# Nanobody mutations against a putative antibiotic synthesis protein from Sodalis praecaptivus

Target sequence: MTADYIRKLIYKIACDTTGEAVEMINASGRLTIPARDAIEFMVRLEALLDCSLGWTRYQPLTISVDELTDIVHRAYHARASAGKAFFSYHP

Starting nanobody, numbered sequentially along the chain: EVQLVESGGGLVRAGGSLRLSCAASLRYSSFSIKDMGWFRQDPGKEREFVAAIRWSDGSTSYPDSVKGRFTISKDNARNAVYLQMNNLKPEDTAVYYCAVELSVPGFNLELVYWGQGTQVTVSS

Predicted starting complex, target first:
């Protein structure tokens, strides 16, 4: 799973979900997806990548395409677990 | 892109001291440091937890093998942590890796980034 592939999926799903033209997203490099569409966007993205991103709230998605691509790429390869502590704190 | 830069490793005699440094470069402004710390690894073995510091309240954690000898501290302005290693023993010889656990606002997700490692060698 490459970053370029992930980026292309993000663009495709964003256009499909919001109806916005890819040219407008390309010009800004940013996603501004209203809350009602953001859930569908994340569900489709997570399903196609078989990767959980932990998007659990009804909230808008405002993020750069590059930042979201990096989050997804790292989550896919790192098997990130929502809410699970990485560092062991000993009593 | 997040990058971790470690420094301060080297060769030291048993009983000596070293101070490791690690700075996190956070190019994406939306990420927040949750915890930062150190692991170490001998060739062919799993990485061993060495020290951690919680960014929110500065609380620290150490395994028994290093308690009283190692001290972790942070510098919020520089996004950096330091590991003061005193009374070093040959068994402390390892590659030391800095690690950071970042929170991503809006996602229930933590991302872990690793440094490239710095060698610490403690001779008898």
């Amino acid at each position: 799973m490459t970053a370029d592939y992930i980026r292309k999926l993000i663009y495709k799903i964003a256009c499909d979900t919001t109806g916005e033209a890819v040219e407008m997203i390309n010009a800004s490099g940013r996603l501004t997806i209203p809350a009602r569409d953001a859930i569908e966007f994340m569900v489709r993205l997570e399903a196609l990548l078989d990767c959980s991103l932990g998007w659990t709230r009804y909230q808008p998605l405002t993020i750069s395409v590059d930042e979201l691509t990096d989050i997804v790429h790292r989550a896919y390869h790192a098997r990130a677990s929502a809410g699970k502590a990485f560092f062991s704190y000993h009593p | 892109e997040v990058q971790l830069v470690e420094s301060g490793g080297g060769l030291v005699r048993a009983g000596g001291s070293l101070r490791l440094s690690c700075a996190a470069s956070l190019r994406y402004s939306s990420f927040s440091i949750k915890d930062m710390g150190w692991f170490r690894q001998d060739p062919g073995k799993e990485r061993e937890f060495v020290a951690a510091i919680r960014w929110s309240d500065g609380s620290t954690s150490y395994p028994d093998s290093v308690k009283g000898r190692f001290t972790i501290s942070k510098d919020n302005a520089r996004n950096a942590v330091y590991l003061q290693m005193n009374n070093l023993k040959p068994e402390d010889t390892a590659v030391y890796y800095c690690a950071v656990e970042l929170s991503v606002p809006g996602f229930n997700l933590e991302l872990v980034y690793w440094g490239q490692g710095t060698q610490v060698t403690v001779s008898s």

All structures and outcomes here are computed predictions, and none has been checked by experiment.

## Ala52Ile/Glu101Gln

This mutant enlarges Ala52 in CDR2 and neutralizes Glu101 in CDR3. Neither has known contacts, because the starting nanobody cannot be placed reliably on the target. The mutant ranks lower, and its equally uncertain placement offers no explanation.

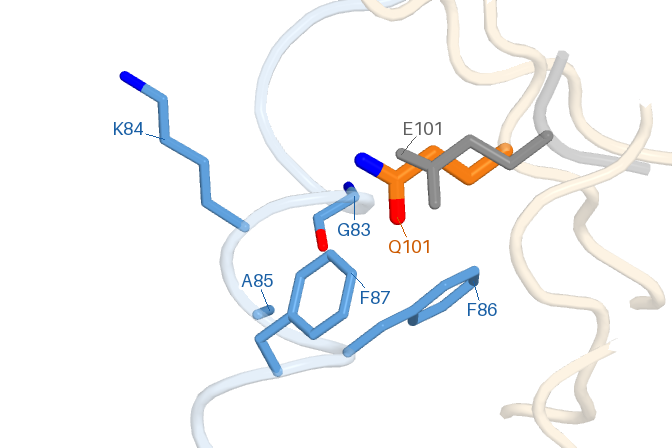
Glu101Gln near target Phe86 and Phe87, with the old side chain gray, the new one orange and target residues blue. Only one of the repeated predictions is pictured each time, with dashes for its possible hydrogen bonds; the text counts only contacts that most of the models share.

## Phe31Tyr/Ser61Asn

CDR1's Phe31 gains a hydroxyl and CDR2's Ser61 becomes an amide. Predicted binding is essentially unchanged. Tyr31 hydrogen-bonds to target Asp70 and rests against Ile71, while Asn61 finds no lasting partner. Plausible contacts alone do not ensure a gain, and the start remains the running best.

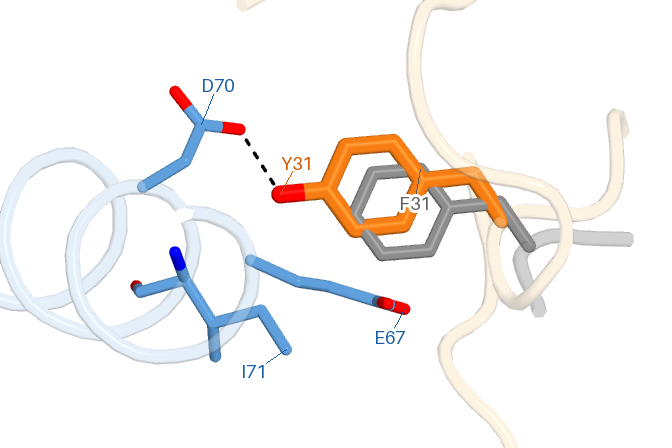
Phe31Tyr beside target Glu67, Asp70 and Ile71.

## Ile53Lys/Asn108Arg

Positive charges replace Ile53 in CDR2 and Asn108 in CDR3. The mutant ranks about level with the start, and its position on the target is still unresolved.

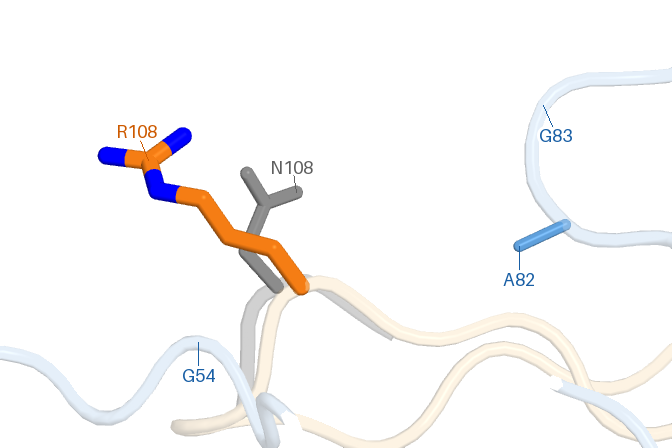
Asn108Arg near target Gly54, Ala82 and Gly83.

## Asp35Val/Leu109Arg

CDR1 loses an acid, while CDR3 trades a hydrophobic leucine for a charge. The pair is predicted to bind worse, with no dependable structure to show why.

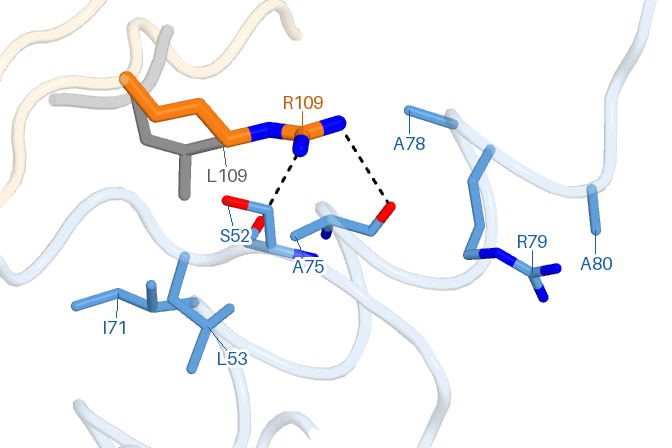
Leu109Arg near target Leu53, Ile71 and Ala75.

## Gly37Leu/Phe107Tyr

Gly37 in CDR1 acquires a side chain and Phe107 in CDR3 a hydroxyl. Predicted binding is reduced, and no contacts can be assigned.

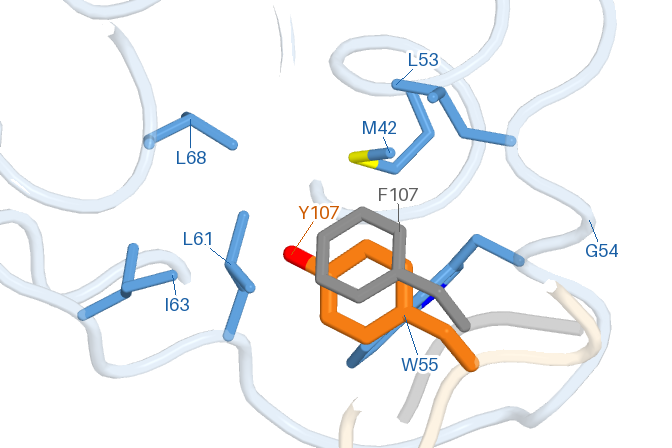
Phe107Tyr among target Met42, Leu53, Trp55 and Leu68.

## Arg54Lys/Phe107Arg

CDR2 keeps its charge at position 54, while CDR3 swaps a ring for a charged chain. This mutant also ranks lower, and its uncertain docking leaves the cause open.

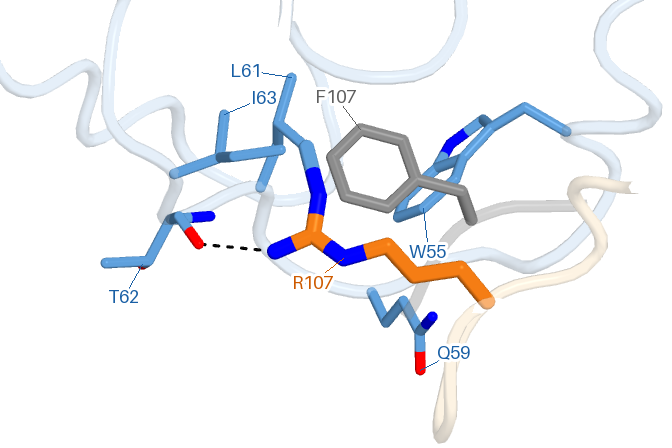
Phe107Arg near target Trp55, Leu61 and Ile63, with the old binder laid onto the new pose.

## Ser30Arg/Ile53Ser/Leu111Phe

Each CDR receives one mutation, still with no established contacts to lose. The mutant is predicted to bind better and becomes the running best.

It also adopts a defined pose. Arg30 hydrogen-bonds to the backbone of target Thr62, lies against Ile63 and Glu67, and uses its own backbone to bond with Glu67. Phe111 packs against the target helix at Arg74 and Ala75, while Ser53 has no consistent contact. Arginine's reach and phenylalanine's broad face may supply two anchors, though no mutation is tested alone.

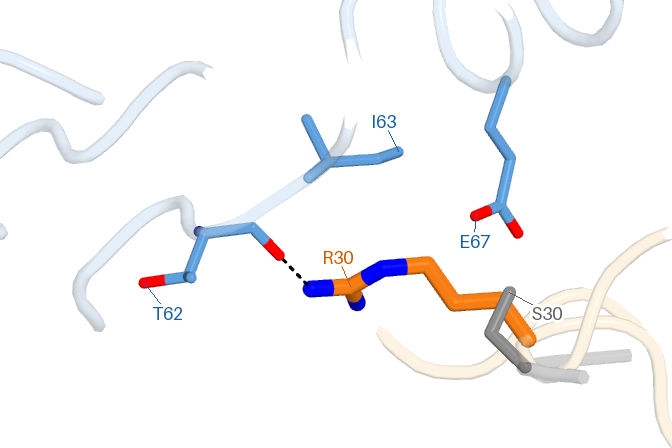
Ser30Arg beside target Thr62, Ile63 and Glu67.

## Leu102Val/Asn108Gln

In CDR3, Leu102 makes no regular contact, while Asn108 sits against target Gly54 and shares a backbone hydrogen bond with it. Predicted binding improves, and both mutations join the running best.

Val102 still has no steady partner, and Gln108 only brushes target Leu53, Gly54 and Thr56. The backbone bond to Gly54 now comes from the binder's Phe107, suggesting that the loop has shifted to a better fit.

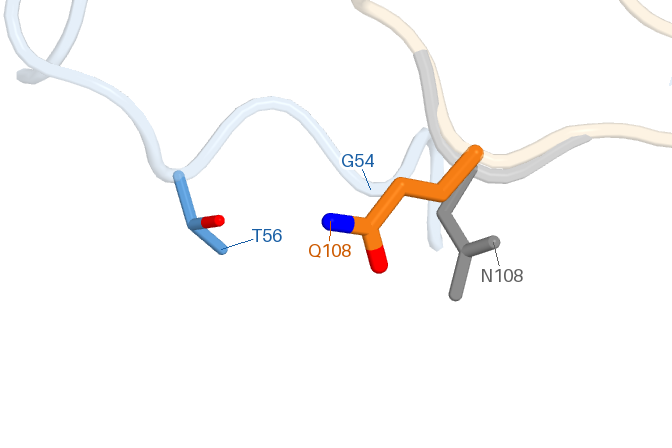
Asn108Gln beside target Gly54 and Thr56.

## Gly106Tyr/Phe111Glu

In CDR3, Gly106 grazes target Gly54, Trp55 and Gln59, and Phe111 covers Arg74 and Ala75. The mutant ranks far lower and loses its defined pose. Glutamate could in principle pair with target Arg74, but it gives up the ring's packing surface, and tyrosine may crowd the loop.

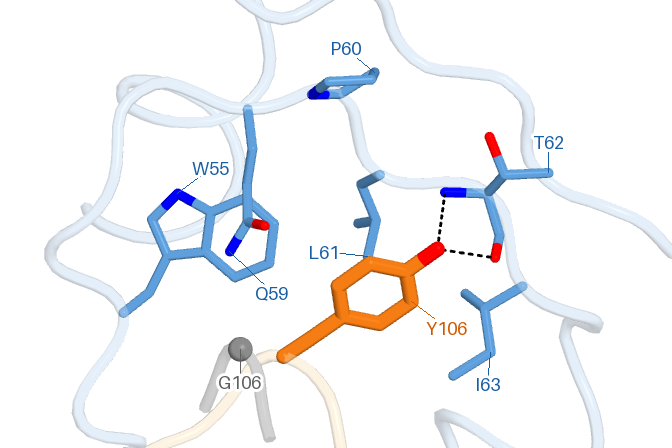
Gly106Tyr near target Trp55, Gln59 and Leu61.

## Thr60His/Pro105Ala

Thr60 in CDR2 lightly touches target Tyr89, and Pro105 in CDR3 has no stable contact. Predicted binding is greatly improved, making this the running best.

Neither new side chain engages the target steadily. Instead, the binder's Gln108 forms backbone hydrogen bonds with target Leu53 and Gly54, while its Phe107 gives up the Gly54 bond and its packing on target Ile63. Removing proline's constraint may let CDR3 settle against the target loop, although His60 could also contribute.

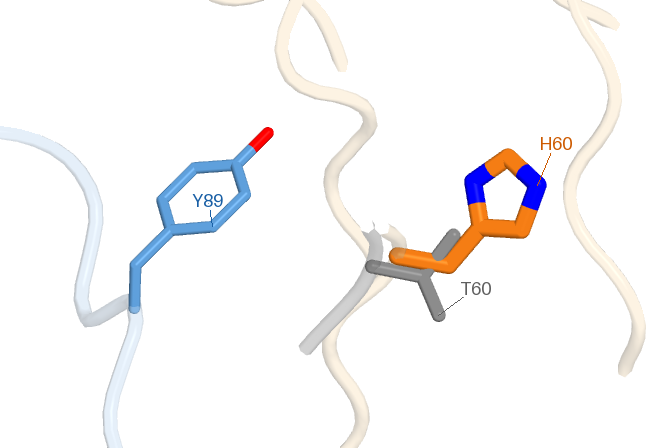
Thr60His near target Tyr89.

## Gly106Leu/Phe111Tyr

Gly106 still skims the target loop, and Phe111 lies on target Arg74 and Ala75. The mutant is predicted to bind much worse.

Leu106 packs against target Trp55 and Gln59. Tyr111 keeps the ring's contacts and adds hydrogen bonds to the backbone of target Ile71 and Ala75. The binder's Arg30 exchanges packing on target Glu67 for a salt bridge, but Gln108 loses its backbone bond to target Gly54. Bulk at 106 may displace the loop, costing more than the new contacts return, though Tyr111 may share the blame.

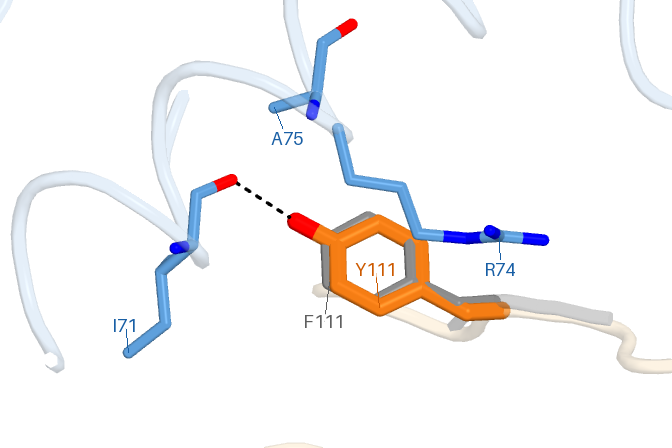
Phe111Tyr beside target Ile71, Arg74 and Ala75.

## Asp35Ile/Glu101Trp

The binder's Asp35 and Glu101 both lie against target Phe87. Making them hydrophobic reduces predicted binding. Trp101 keeps that contact but Ile35 does not, so a more hydrophobic side chain is not automatically a better fit for an aromatic neighbor.

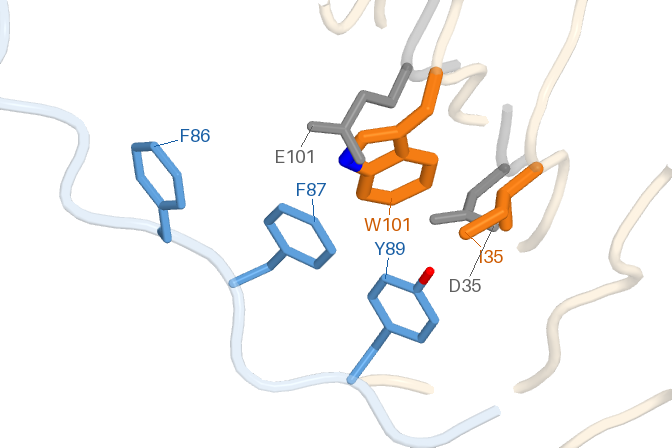
Glu101Trp and Asp35Ile near target Phe86, Phe87 and Tyr89.

## Arg30Ser/Phe111Gly

Arg30 contacts target Thr62, Ile63 and Glu67, while Phe111 contacts Arg74 and Ala75. Shrinking both sends the mutant far down the ranking.

Ser30 manages a hydrogen bond to target Glu67, and Gly111 scarcely reaches Arg74. New packing between the binder's Glu101 and target Phe86 does not compensate. This fits the idea of two anchors without separating their contributions.

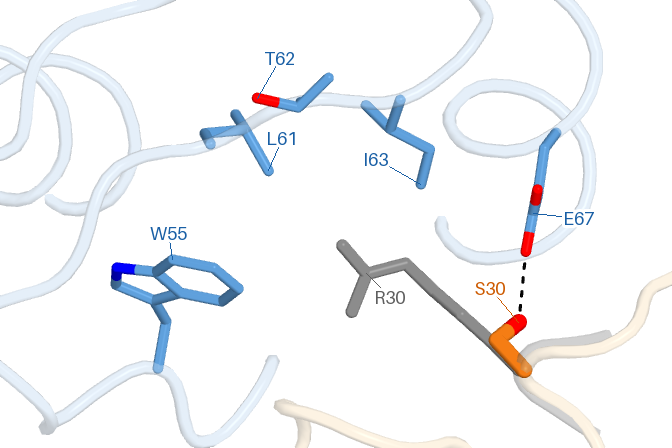
Arg30Ser near target Thr62, Ile63 and Glu67.

## Arg30Gly/Phe107Leu

This mutant strips Arg30 of the side chain that reaches target Thr62 and trims Phe107, which nestles among target Met42, Leu53, Trp55 and Leu68. Predicted binding falls sharply, and no reliable pose remains. Leucine may fill that hydrophobic pocket less well, but losing the arginine could also explain the drop.

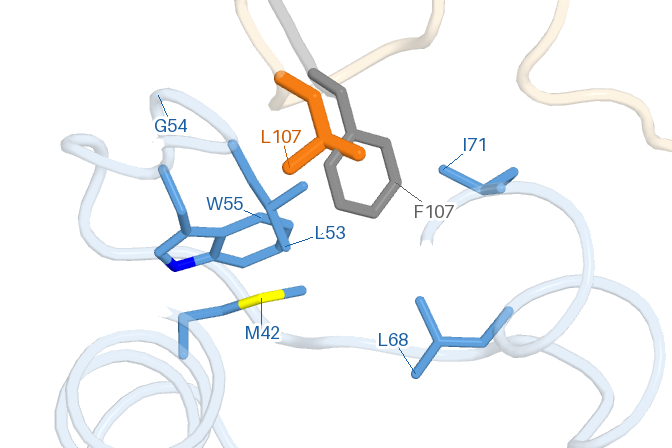
Phe107Leu among target Met42, Leu53, Trp55 and Leu68.

## Gly37Phe/Phe107Tyr

Gly37 is in slight contact with target Phe87, and Phe107 occupies the hydrophobic pocket. The mutant ranks much lower and cannot be placed with confidence. A ring at 37 may crowd target Phe87, and a hydroxyl at 107 may be costly to bury.

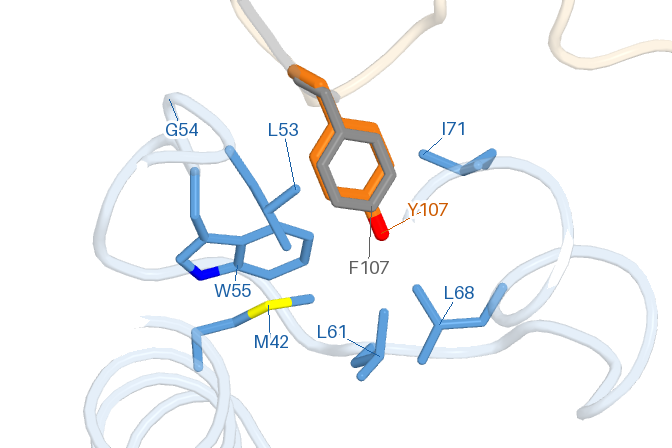
Phe107Tyr surrounded by target Met42, Leu53, Trp55 and Leu68.

## Tyr28Asp/Gly37Leu/Tyr113Arg

CDR1's Tyr28 lies on target Glu67 and Asp70, hydrogen-bonding to the latter. Gly37 borders target Phe87, and CDR3's Tyr113 rests on target Arg74. Predicted binding is greatly reduced, and the pose becomes uncertain. Both tyrosine replacements would bring like charges together, and Leu37 may lack room.

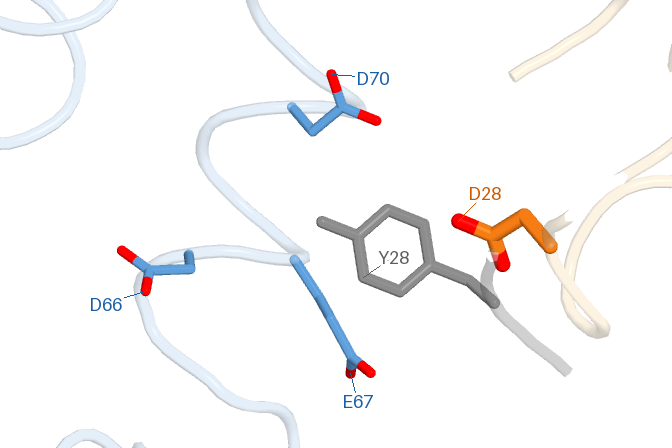
Tyr28Asp near target Asp66, Glu67 and Asp70.

## Ala52Leu/Gly106Lys

Ala52 fits against target Phe87 and Tyr89, while Gly106 passes close to Gly54, Trp55 and Gln59. The mutant is predicted to bind far worse and has no trustworthy pose. Every enlargement tried at either position ranks lower, which suggests limited space, though each comes with another mutation.

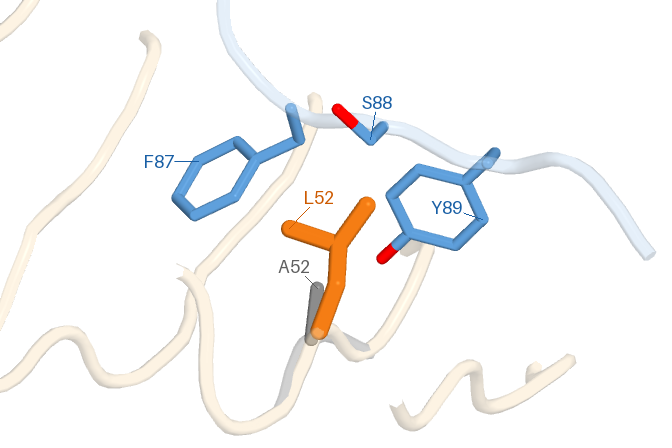
Ala52Leu near target Phe87 and Tyr89, with the mutant laid onto the earlier design's pose.

## What the target wants from a binder

The best design carries Ser30Arg/Ile53Ser/Thr60His/Leu102Val/Pro105Ala/Asn108Gln/Leu111Phe. It ranks far above the start and has a confidently modelled interface.

Final sequence: EVQLVESGGGLVRAGGSLRLSCAASLRYSRFSIKDMGWFRQDPGKEREFVAASRWSDGSHSYPDSVKGRFTISKDNARNAVYLQMNNLKPEDTAVYYCAVEVSVAGFQLEFVYWGQGTQVTVSS

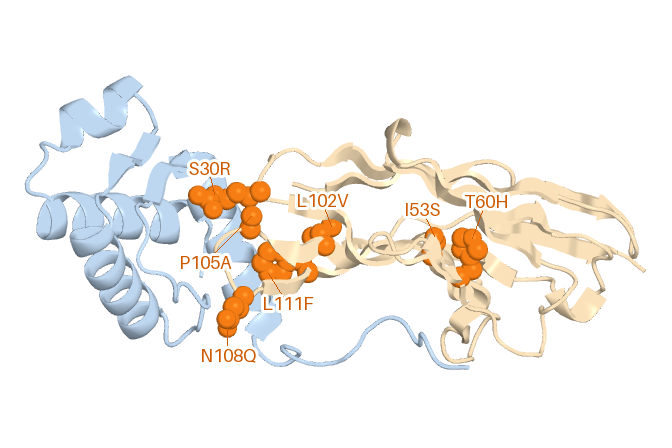
The final complex, with the target pale blue, the binder pale orange and side chains that differ from the start as orange spheres.

In CDR3, the predictions favor phenylalanine at 107 for the target's Met42, Leu53, Trp55 and Leu68 pocket. They also favor a loop shape, seen with Ala105 and Gln108, that pairs with the backbone of target Leu53 and Gly54. Hydrophobic Val104 and Leu109 and aromatic Phe111 and Tyr113 cover the target helix at Ile71, Arg74 and Ala75.

In CDR1, long basic and aromatic side chains appear to suit the target's acidic stretch. Arg27 forms a salt bridge with target Asp70, Tyr28 hydrogen-bonds to it, and Arg30 reaches from Glu67 to the Thr62 backbone. Target Phe86, Phe87 and Tyr89 form a further patch, met by the binder's framework aromatics Phe39 and Trp114 and by residues including Asp35, Ala52 and Glu101.

The predictions disfavor enlarging the binder's Gly37, Ala52 or Gly106, replacing Arg30, Phe107 or Phe111, and placing like charges opposite target Asp70 or Arg74. Because every mutant combines mutations, each of these preferences remains an inference.